A nanobody against a carrier domain protein from Teredinibacter turnerae

A phenylalanine sits just past the end of a helix, its ring resting against the framework of a nanobody. It belongs to our target, a carrier domain-containing protein from Teredinibacter turnerae, and the nanobody is our binder. Every structure and binding outcome here is computed, not measured in a lab.

The target sequence: MDRQLVLNALVKAIKDVSPYAREEMEGWDEHRLENAYLVDLGVSSIDYCQIANIVMEQLDVHCSIDVFVQANNIRDIVTLFCSLNFPHSHKMSETKSQINF

The starting nanobody: QVKLQQSGGGLVQPGGSLRLSCAASESVPNVEAMGWYRQAPGNQRELVATIFSSGKAVYADSVKGRFTISRDNAKNTVYLQMNNLEPGDTAVYYCNLLVLVGSTYVETYWGQGTQVTVSS

Here is the predicted structure of the unmutated complex.
Amino acid sequence: MDRQLVLNALVKAIKDVSPYAREEMEGWDEHRLENAYLVDLGVSSIDYCQIANIVMEQLDVHCSIDVFVQANNIRDIVTLFCSLNFPHSHKMSETKSQINF
Amino acid sequence: QVKLQQSGGGLVQPGGSLRLSCAASESVPNVEAMGWYRQAPGNQRELVATIFSSGKAVYADSVKGRFTISRDNAKNTVYLQMNNLEPGDTAVYYCNLLVLVGSTYVETYWGQGTQVTVSS
């Protein structure tokens, strides 16, 4: 999984969903960004769910929202999405289509 | 390359407990996470639990409160303690290791799989 692709998708979703988080993240370097906690950016539980849905649709990966909200900082959230890439998950390579003829 | 060796599966009655182990053949730098997944016949592989490099753990709702992921960095080993097992927990369990390669890719190493069967 391209880690930078996942990070960029997540950051964009956060900024699109939360104007406050967008303002706070202005001018941050990548180190500060990755260590940020969504709760410290004022991201609500409803915003968490919306952000997760946007990123999962964009990356074509699937995860229960309840798992997503347990990973609170940007680095761990990115790692979680990378872990859901069961070889080439953005092509849904782990679907039943490989098993069925 | 790195090999993941799993152990600890088997047959257990409902309400029983098992502890799965997954040992890496060597110390691996830049491990972002270690995890446990399961696959029942005819189903897709699903996340059970992940432990991040920080030590934070996340769980699927179906196992939360019953399963505990832990790691021993000195032994390069991740564990899954499974309590109060149910027939629905019957599956092949796989561990994995997520390694950051440079700054751009996460490589994933998989264990060989361990059968867990919960039957009366």

Residues are numbered sequentially along each chain, with no antibody numbering scheme. That phenylalanine is the target's F86, and it meets the binder's Y37, R45 and W110. The binder's CDR2 lies against the target's helical surface around Q70, D76 and T79, while CDR3 reaches C82, S83 and the target's N-terminus. Every replacement is in the binder, and each mutant is built on and compared with the running best, initially the starting nanobody.

1. First up is K56Q/V58M, and the predicted call is much weaker binding. In the starting CDR2, K56 hydrogen-bonds to the backbone of the target's Q70, and V58 rests against target residues Q70 and A71. Glutamine removes a positive charge near the target's acidic D76, while methionine swaps a compact, branched side chain for a long, flexible one. Either could matter, but the mutant has no reliable pose to inspect.

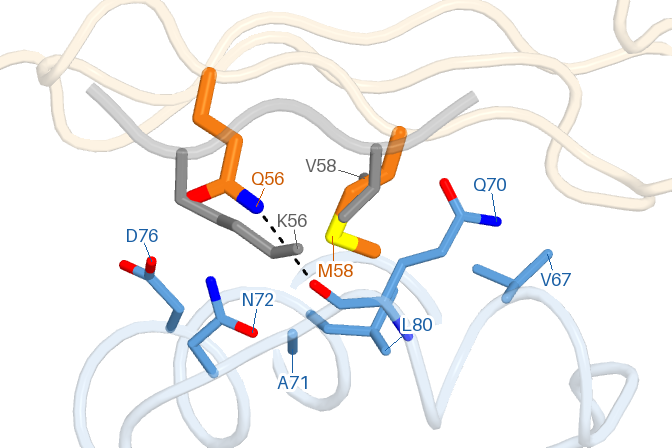
V58M and K56Q near the target's Q70, A71 and D76, with old side chains in gray, new ones in orange and target residues in blue. Here and below, any dashes link polar atoms that lie close in one sampled model; the discussion ignores those that don't recur across predictions.

2. After S54R/V106K, predicted binding deteriorates. S54 in CDR2 only grazes the target's D76. V106 in CDR3 does more, pairing its backbone with that of the target's M1 and leaning on the target's R3 and C82. A lysine there could be repelled by R3, though that is a guess, since the model cannot place this mutant with confidence.

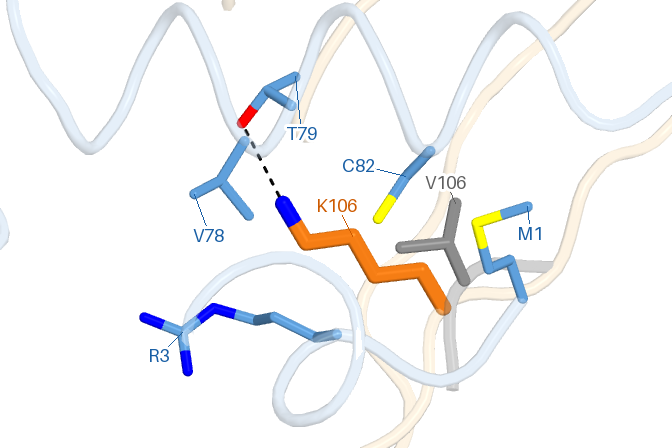
V106K beside the target's M1, R3 and C82.

3. The predicted outcome for E32G/Y105R, against the running best, is a large loss. E32 in CDR1 forms a salt bridge with the target's R75, and Y105 in CDR3 lies on the target's M1. Glycine cannot make that bridge, and arginine trades an aromatic ring for a positive charge. No dependable pose emerges to show which hurts more.

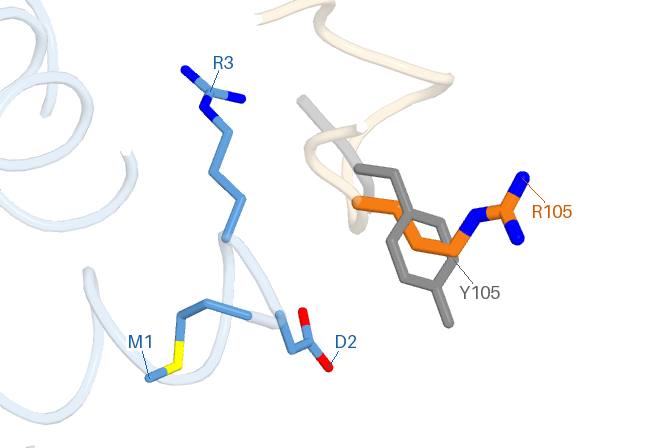
Y105R next to the target's M1, D2 and R3.

4. With F52S/Y105T, the modelled interaction is badly undermined. The ring of F52 in CDR2 covers a patch formed by the target's A71, D76, T79 and L80. Serine is too small to cover it, and threonine offers the target's M1 less surface than tyrosine does. Lost nonpolar contact is a plausible cause, although the mutant's placement is uncertain.

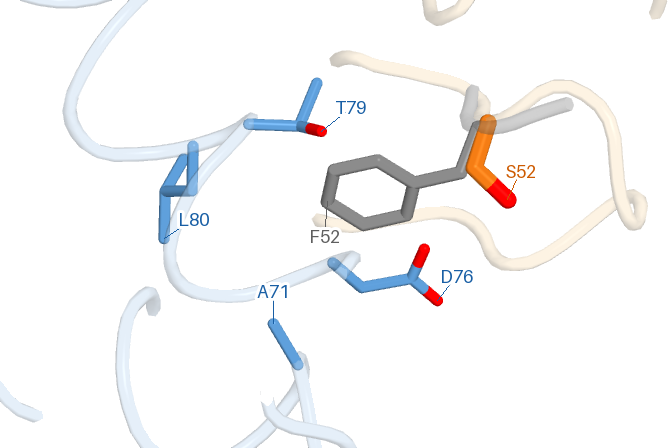
F52S, laid onto the earlier design's pose, with the target's A71, D76, T79 and L80.

5. Put simply, E32W/F52Y/V58K is predicted to make the binder stick far less tightly. Tryptophan removes the acid that pairs with the target's R75, tyrosine adds a hydroxyl to the ring over the helical patch, and lysine puts a charge where valine meets the target's Q70 and A71. With these changes together and no trustworthy pose, even the modest step to tyrosine cannot be judged separately.

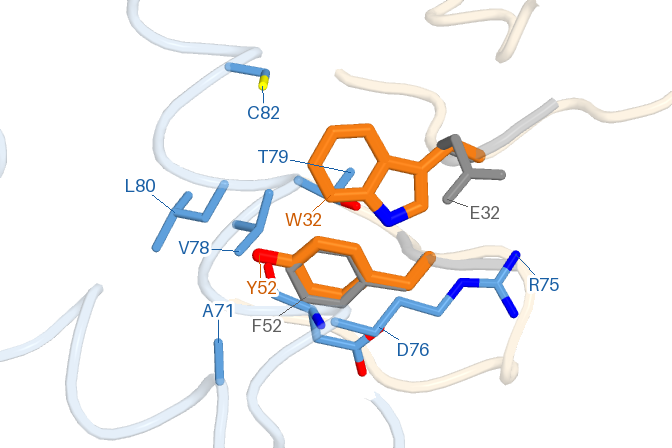
F52Y and E32W, laid onto the earlier design's pose, near the target's R75, D76, T79 and L80.

6. With F52H/T104H/Y105K in place, predicted binding falls sharply. Histidine is smaller and more polar than F52, so it may suit the patch around the target's L80 less well. In CDR3, T104 shares a backbone hydrogen bond with the target's R3, and Y105K replaces the ring on the target's M1 with a charged chain. The model finds no convincing arrangement, and the starting nanobody remains the running best.

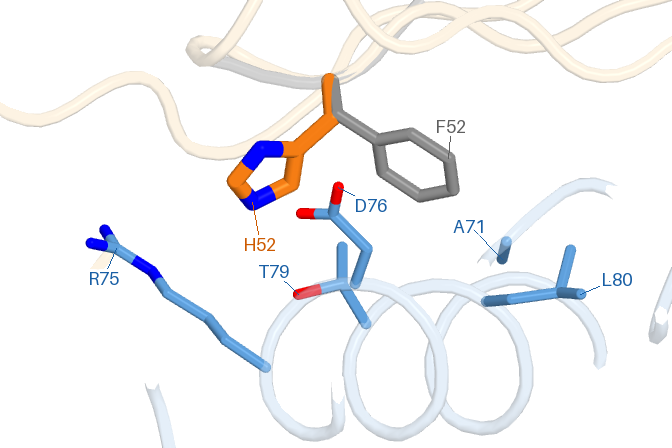
F52H, laid onto the earlier design's pose, among the target's A71, D76, T79 and L80.

7. Next is T104Q/Y109L, and the predicted call is stronger binding. Q104 keeps the backbone hydrogen bond that threonine makes with the target's R3. Further along CDR3, Y109 has no consistent partner, and its leucine successor just brushes the target's S97. Such small differences do not explain the gain. Both replacements are carried forward in the new running best.

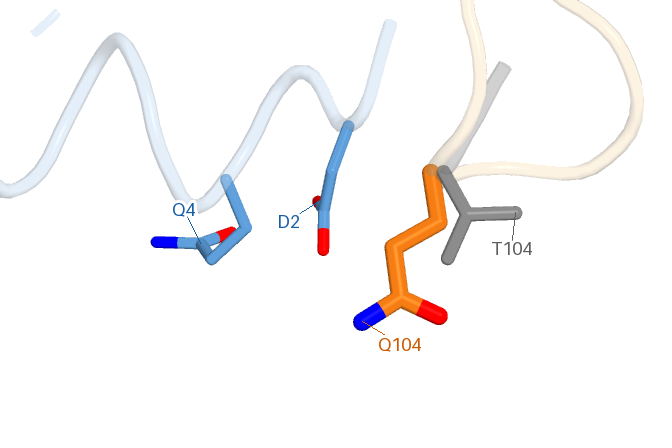
T104Q beside the target's D2 and Q4.

8. After A57V/T108A, computed binding gets worse. Position 57 in CDR2 skims the target's Q70 as either alanine or valine. In CDR3, T108 lightly touches the target's I99, whereas A108 settles against the target's F86. The binder's E32 picks up its salt bridge with the target's R75 in this model, but its L98 loses the target's C82. The contacts point both ways and leave the decline unexplained.

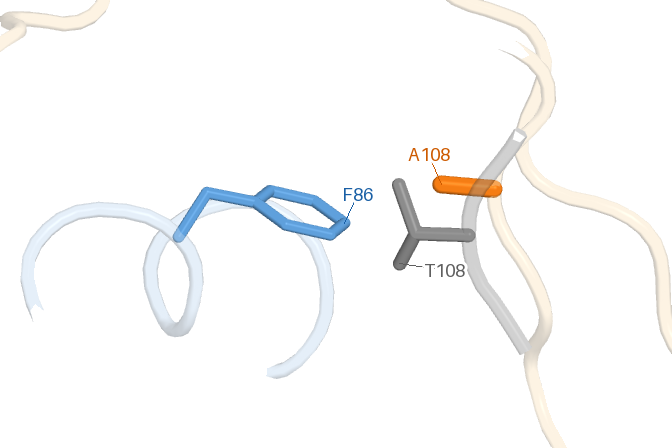
T108A and the target's F86.

9. For L98F/L100N/L109G, all in CDR3, the predicted result is a heavy loss. L98 sits against the target's C82 and S83, but the bulkier F98 keeps only S83. L100 lies along the target's R3, while N100 finds no steady partner, and neither does G109. Elsewhere, the binder's Q104 loses its backbone bond to R3, its R45 leaves the target's F86, and its Y105 moves from the target's D2 to C82. Together, these replacements appear to unseat the loop.

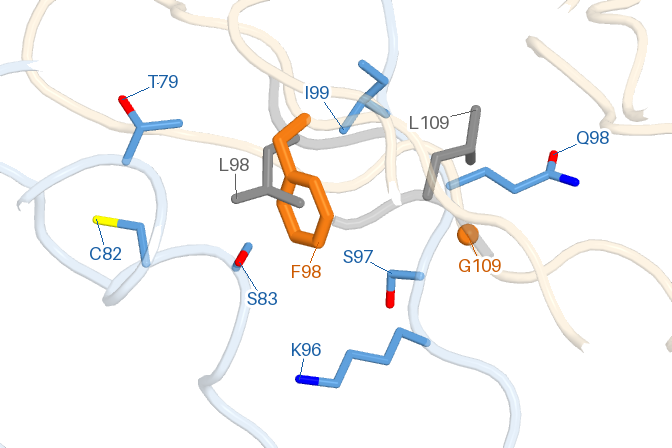
L98F and L109G with the target's C82, S83 and S97.

10. With Q104F/Y105V, the predicted interaction is weakened. Q104's backbone hydrogen bond to the target's R3 disappears, and F104 makes only glancing contact with the target's M1 through Q4. Y105 lies against the target's D2 in the running best, but valine scarcely reaches M1. Phenylalanine has the same backbone groups as glutamine, so the missing bond suggests that the new side chains alter how the loop sits.

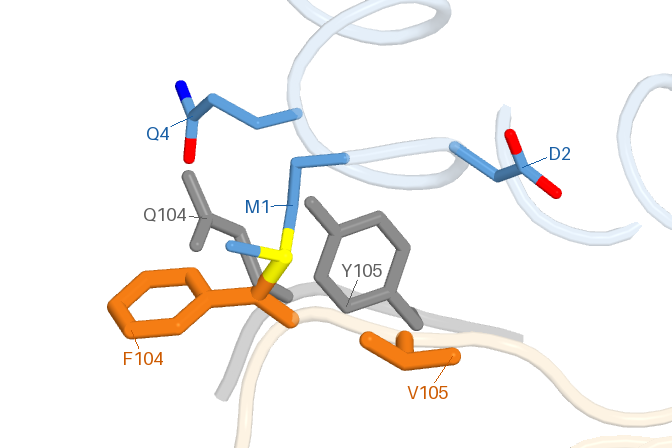
Q104F and Y105V beside the target's M1, D2 and Q4.

11. In short, V58I/L98N/T108L is expected to make the binder hold the target more tightly. I58 keeps valine's contact with the target's Q70 and extends to L80, which the binder's F52 now gives up. N98 exchanges leucine's packing for hydrogen bonds to the target's S83 and the backbone of T79. L108 rests on S83, where threonine only brushes the target's I99, and the binder's K56 gains a salt bridge with the target's D76. Nonpolar and polar groups both seem better matched, though no single replacement can take the credit. This becomes the running best.

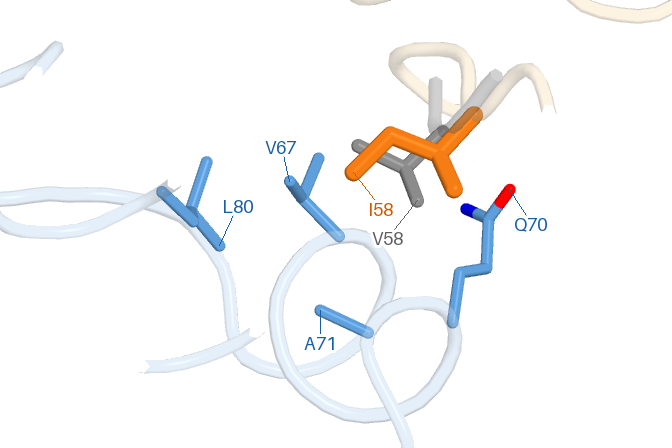
V58I among the target's V67, Q70, A71 and L80.

12. With N98D/L100F in place, modelled binding drops steeply. D98 still hydrogen-bonds to the target's S83 and packs against it, but the bond to the T79 backbone is gone. Asparagine's amide can donate a hydrogen bond to a backbone carbonyl and a charged aspartate cannot, which may explain that change. F100 lies on the target's R3 as leucine does. The pose also shifts, and the binder's K56 loses its bridge to the target's D76.

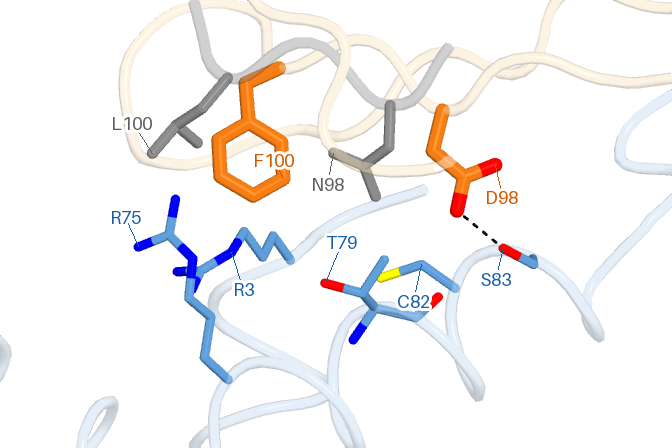
N98D and L100F with the target's R3, T79 and S83.

13. Now comes A57L/Q104H, and the predicted call is reduced binding. L57 grazes the target's Q70 just as alanine does, and H104 retains the backbone bond to the target's R3. The binder's I58 trades the target's L80 for V67 and A71, and its L47 picks up the target's L84. The contacts give no clear cause, though this is the second setback involving a larger residue at 57.

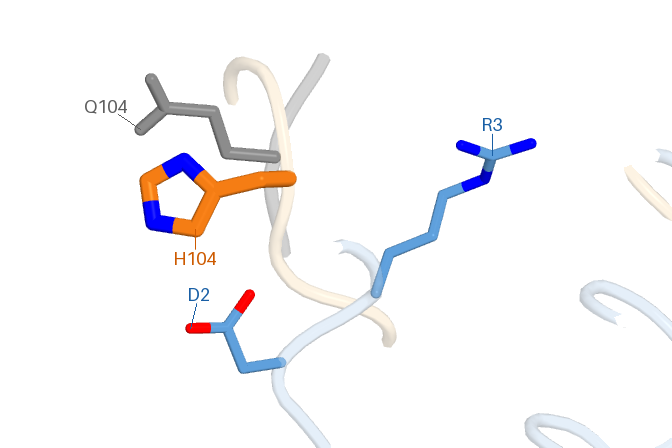
Q104H beside the target's D2 and R3.

14. After F52L/L108N, predicted binding deteriorates greatly. L52 touches the target's D76 and T79, as F52 does. N108 gives up leucine's packing on the target's S83 for a hydrogen bond to the backbone of the target's N85. The binder's S54 gains a hydrogen bond to D76, but its K56 loses both D76 and the target's N72, and its N98 lets go of the T79 backbone. The new contacts apparently fail to make up for the disrupted ones.

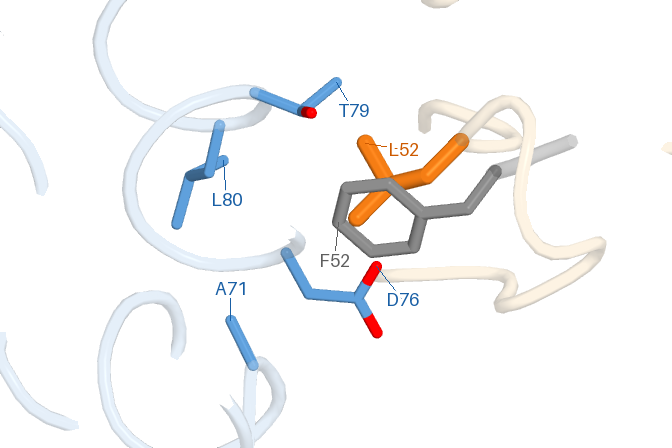
F52L over the target's A71, D76, T79 and L80.

15. The computed outcome for V99I/V106S, relative to the running best, is a gain. The binder's V99 has no steady partner, but the longer isoleucine reaches the ring of F101 at the target's C-terminus, a natural nonpolar match. S106 preserves valine's backbone bond to the target's M1 and its contact with C82. New backbone hydrogen bonds join the binder's V2 and D61 to the target's I99 and D66, respectively, and the binder's K56 bonds to the backbone of the target's A71. A better-anchored target tail may account for the gain, and both replacements are kept.

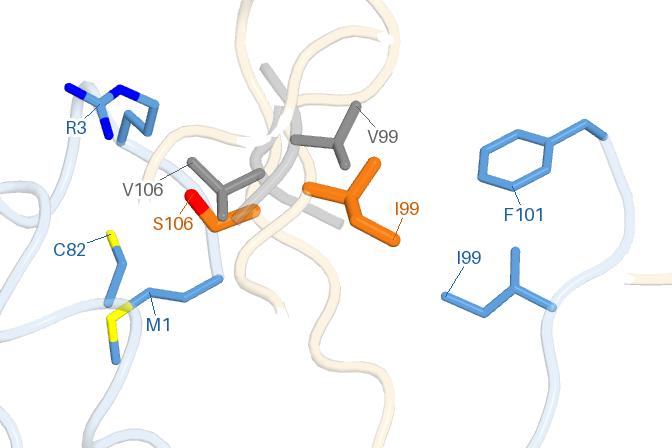
V106S and V99I with the target's M1, C82 and F101.

16. With A33S/I99K/S106G, the predicted interaction is severely undermined. S33 in CDR1 adds a hydrogen bond to the target's S83, which alanine hardly touches. However, K99 loses isoleucine's hold on the target's F101, and the flexible G106 gives up the target's M1 backbone bond and C82 contact. The pose shifts, the binder's E32 gains a salt bridge with the target's R3, and its V2 and K3 lose contacts with the target's tail. Loosening both ends of the target probably outweighs the additions.

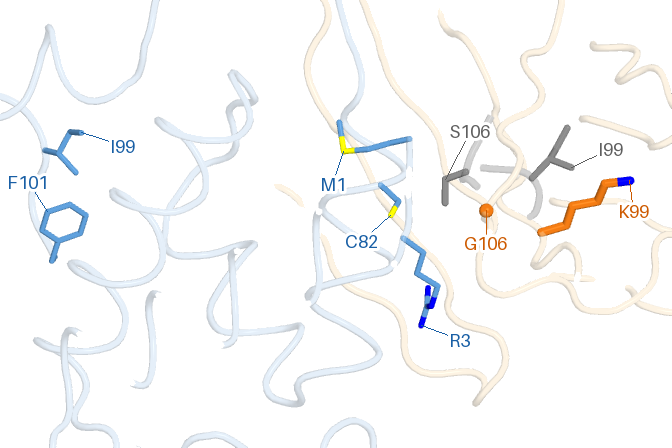
S106G and I99K with the target's M1, C82 and F101.

The best design overall is mutant 15, which carries V58I/L98N/V99I/T104Q/V106S/T108L/Y109L. It has a confidently modelled interface and is predicted to bind far better than the starting nanobody.

Its sequence: QVKLQQSGGGLVQPGGSLRLSCAASESVPNVEAMGWYRQAPGNQRELVATIFSSGKAIYADSVKGRFTISRDNAKNTVYLQMNNLEPGDTAVYYCNLNILVGSQYSELLWGQGTQVTVSS

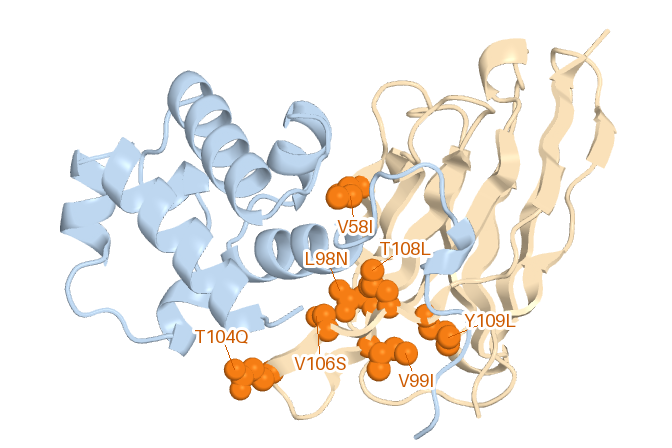
The final complex, with the target in pale blue, the binder in pale orange and side chains that differ from the start as orange spheres.

So what does this target want? Replacements always come in groups here, so each preference is an inference. On the helical surface, the predictions favor phenylalanine at binder position 52 over the target's D76 and T79, and a branched nonpolar residue at 58 against its Q70 and L80. They favor opposite charges nearby, with the binder's E32 facing the target's R75 and its K56 facing D76. Around the target's S83, they prefer a neutral amide at binder position 98 and leucine at 108.

At the target's N-terminus, the favored binder has L100 on R3, Y105 on D2, and Q104 and S106 making backbone hydrogen bonds. At the other end, its I99 and L109 offer nonpolar surfaces to the target's tail. The binder's Y37, R45 and W110, never varied, still surround the target's F86.

The predictions argue against replacing the binder's E32, F52 or Y105, enlarging its A57, putting a charge at 58, 98, 99 or 106, or using glycine at 106 or 109. They also favor preserving the hydrogen bonds already in place, since mutants that add a new one while disturbing the others come out behind.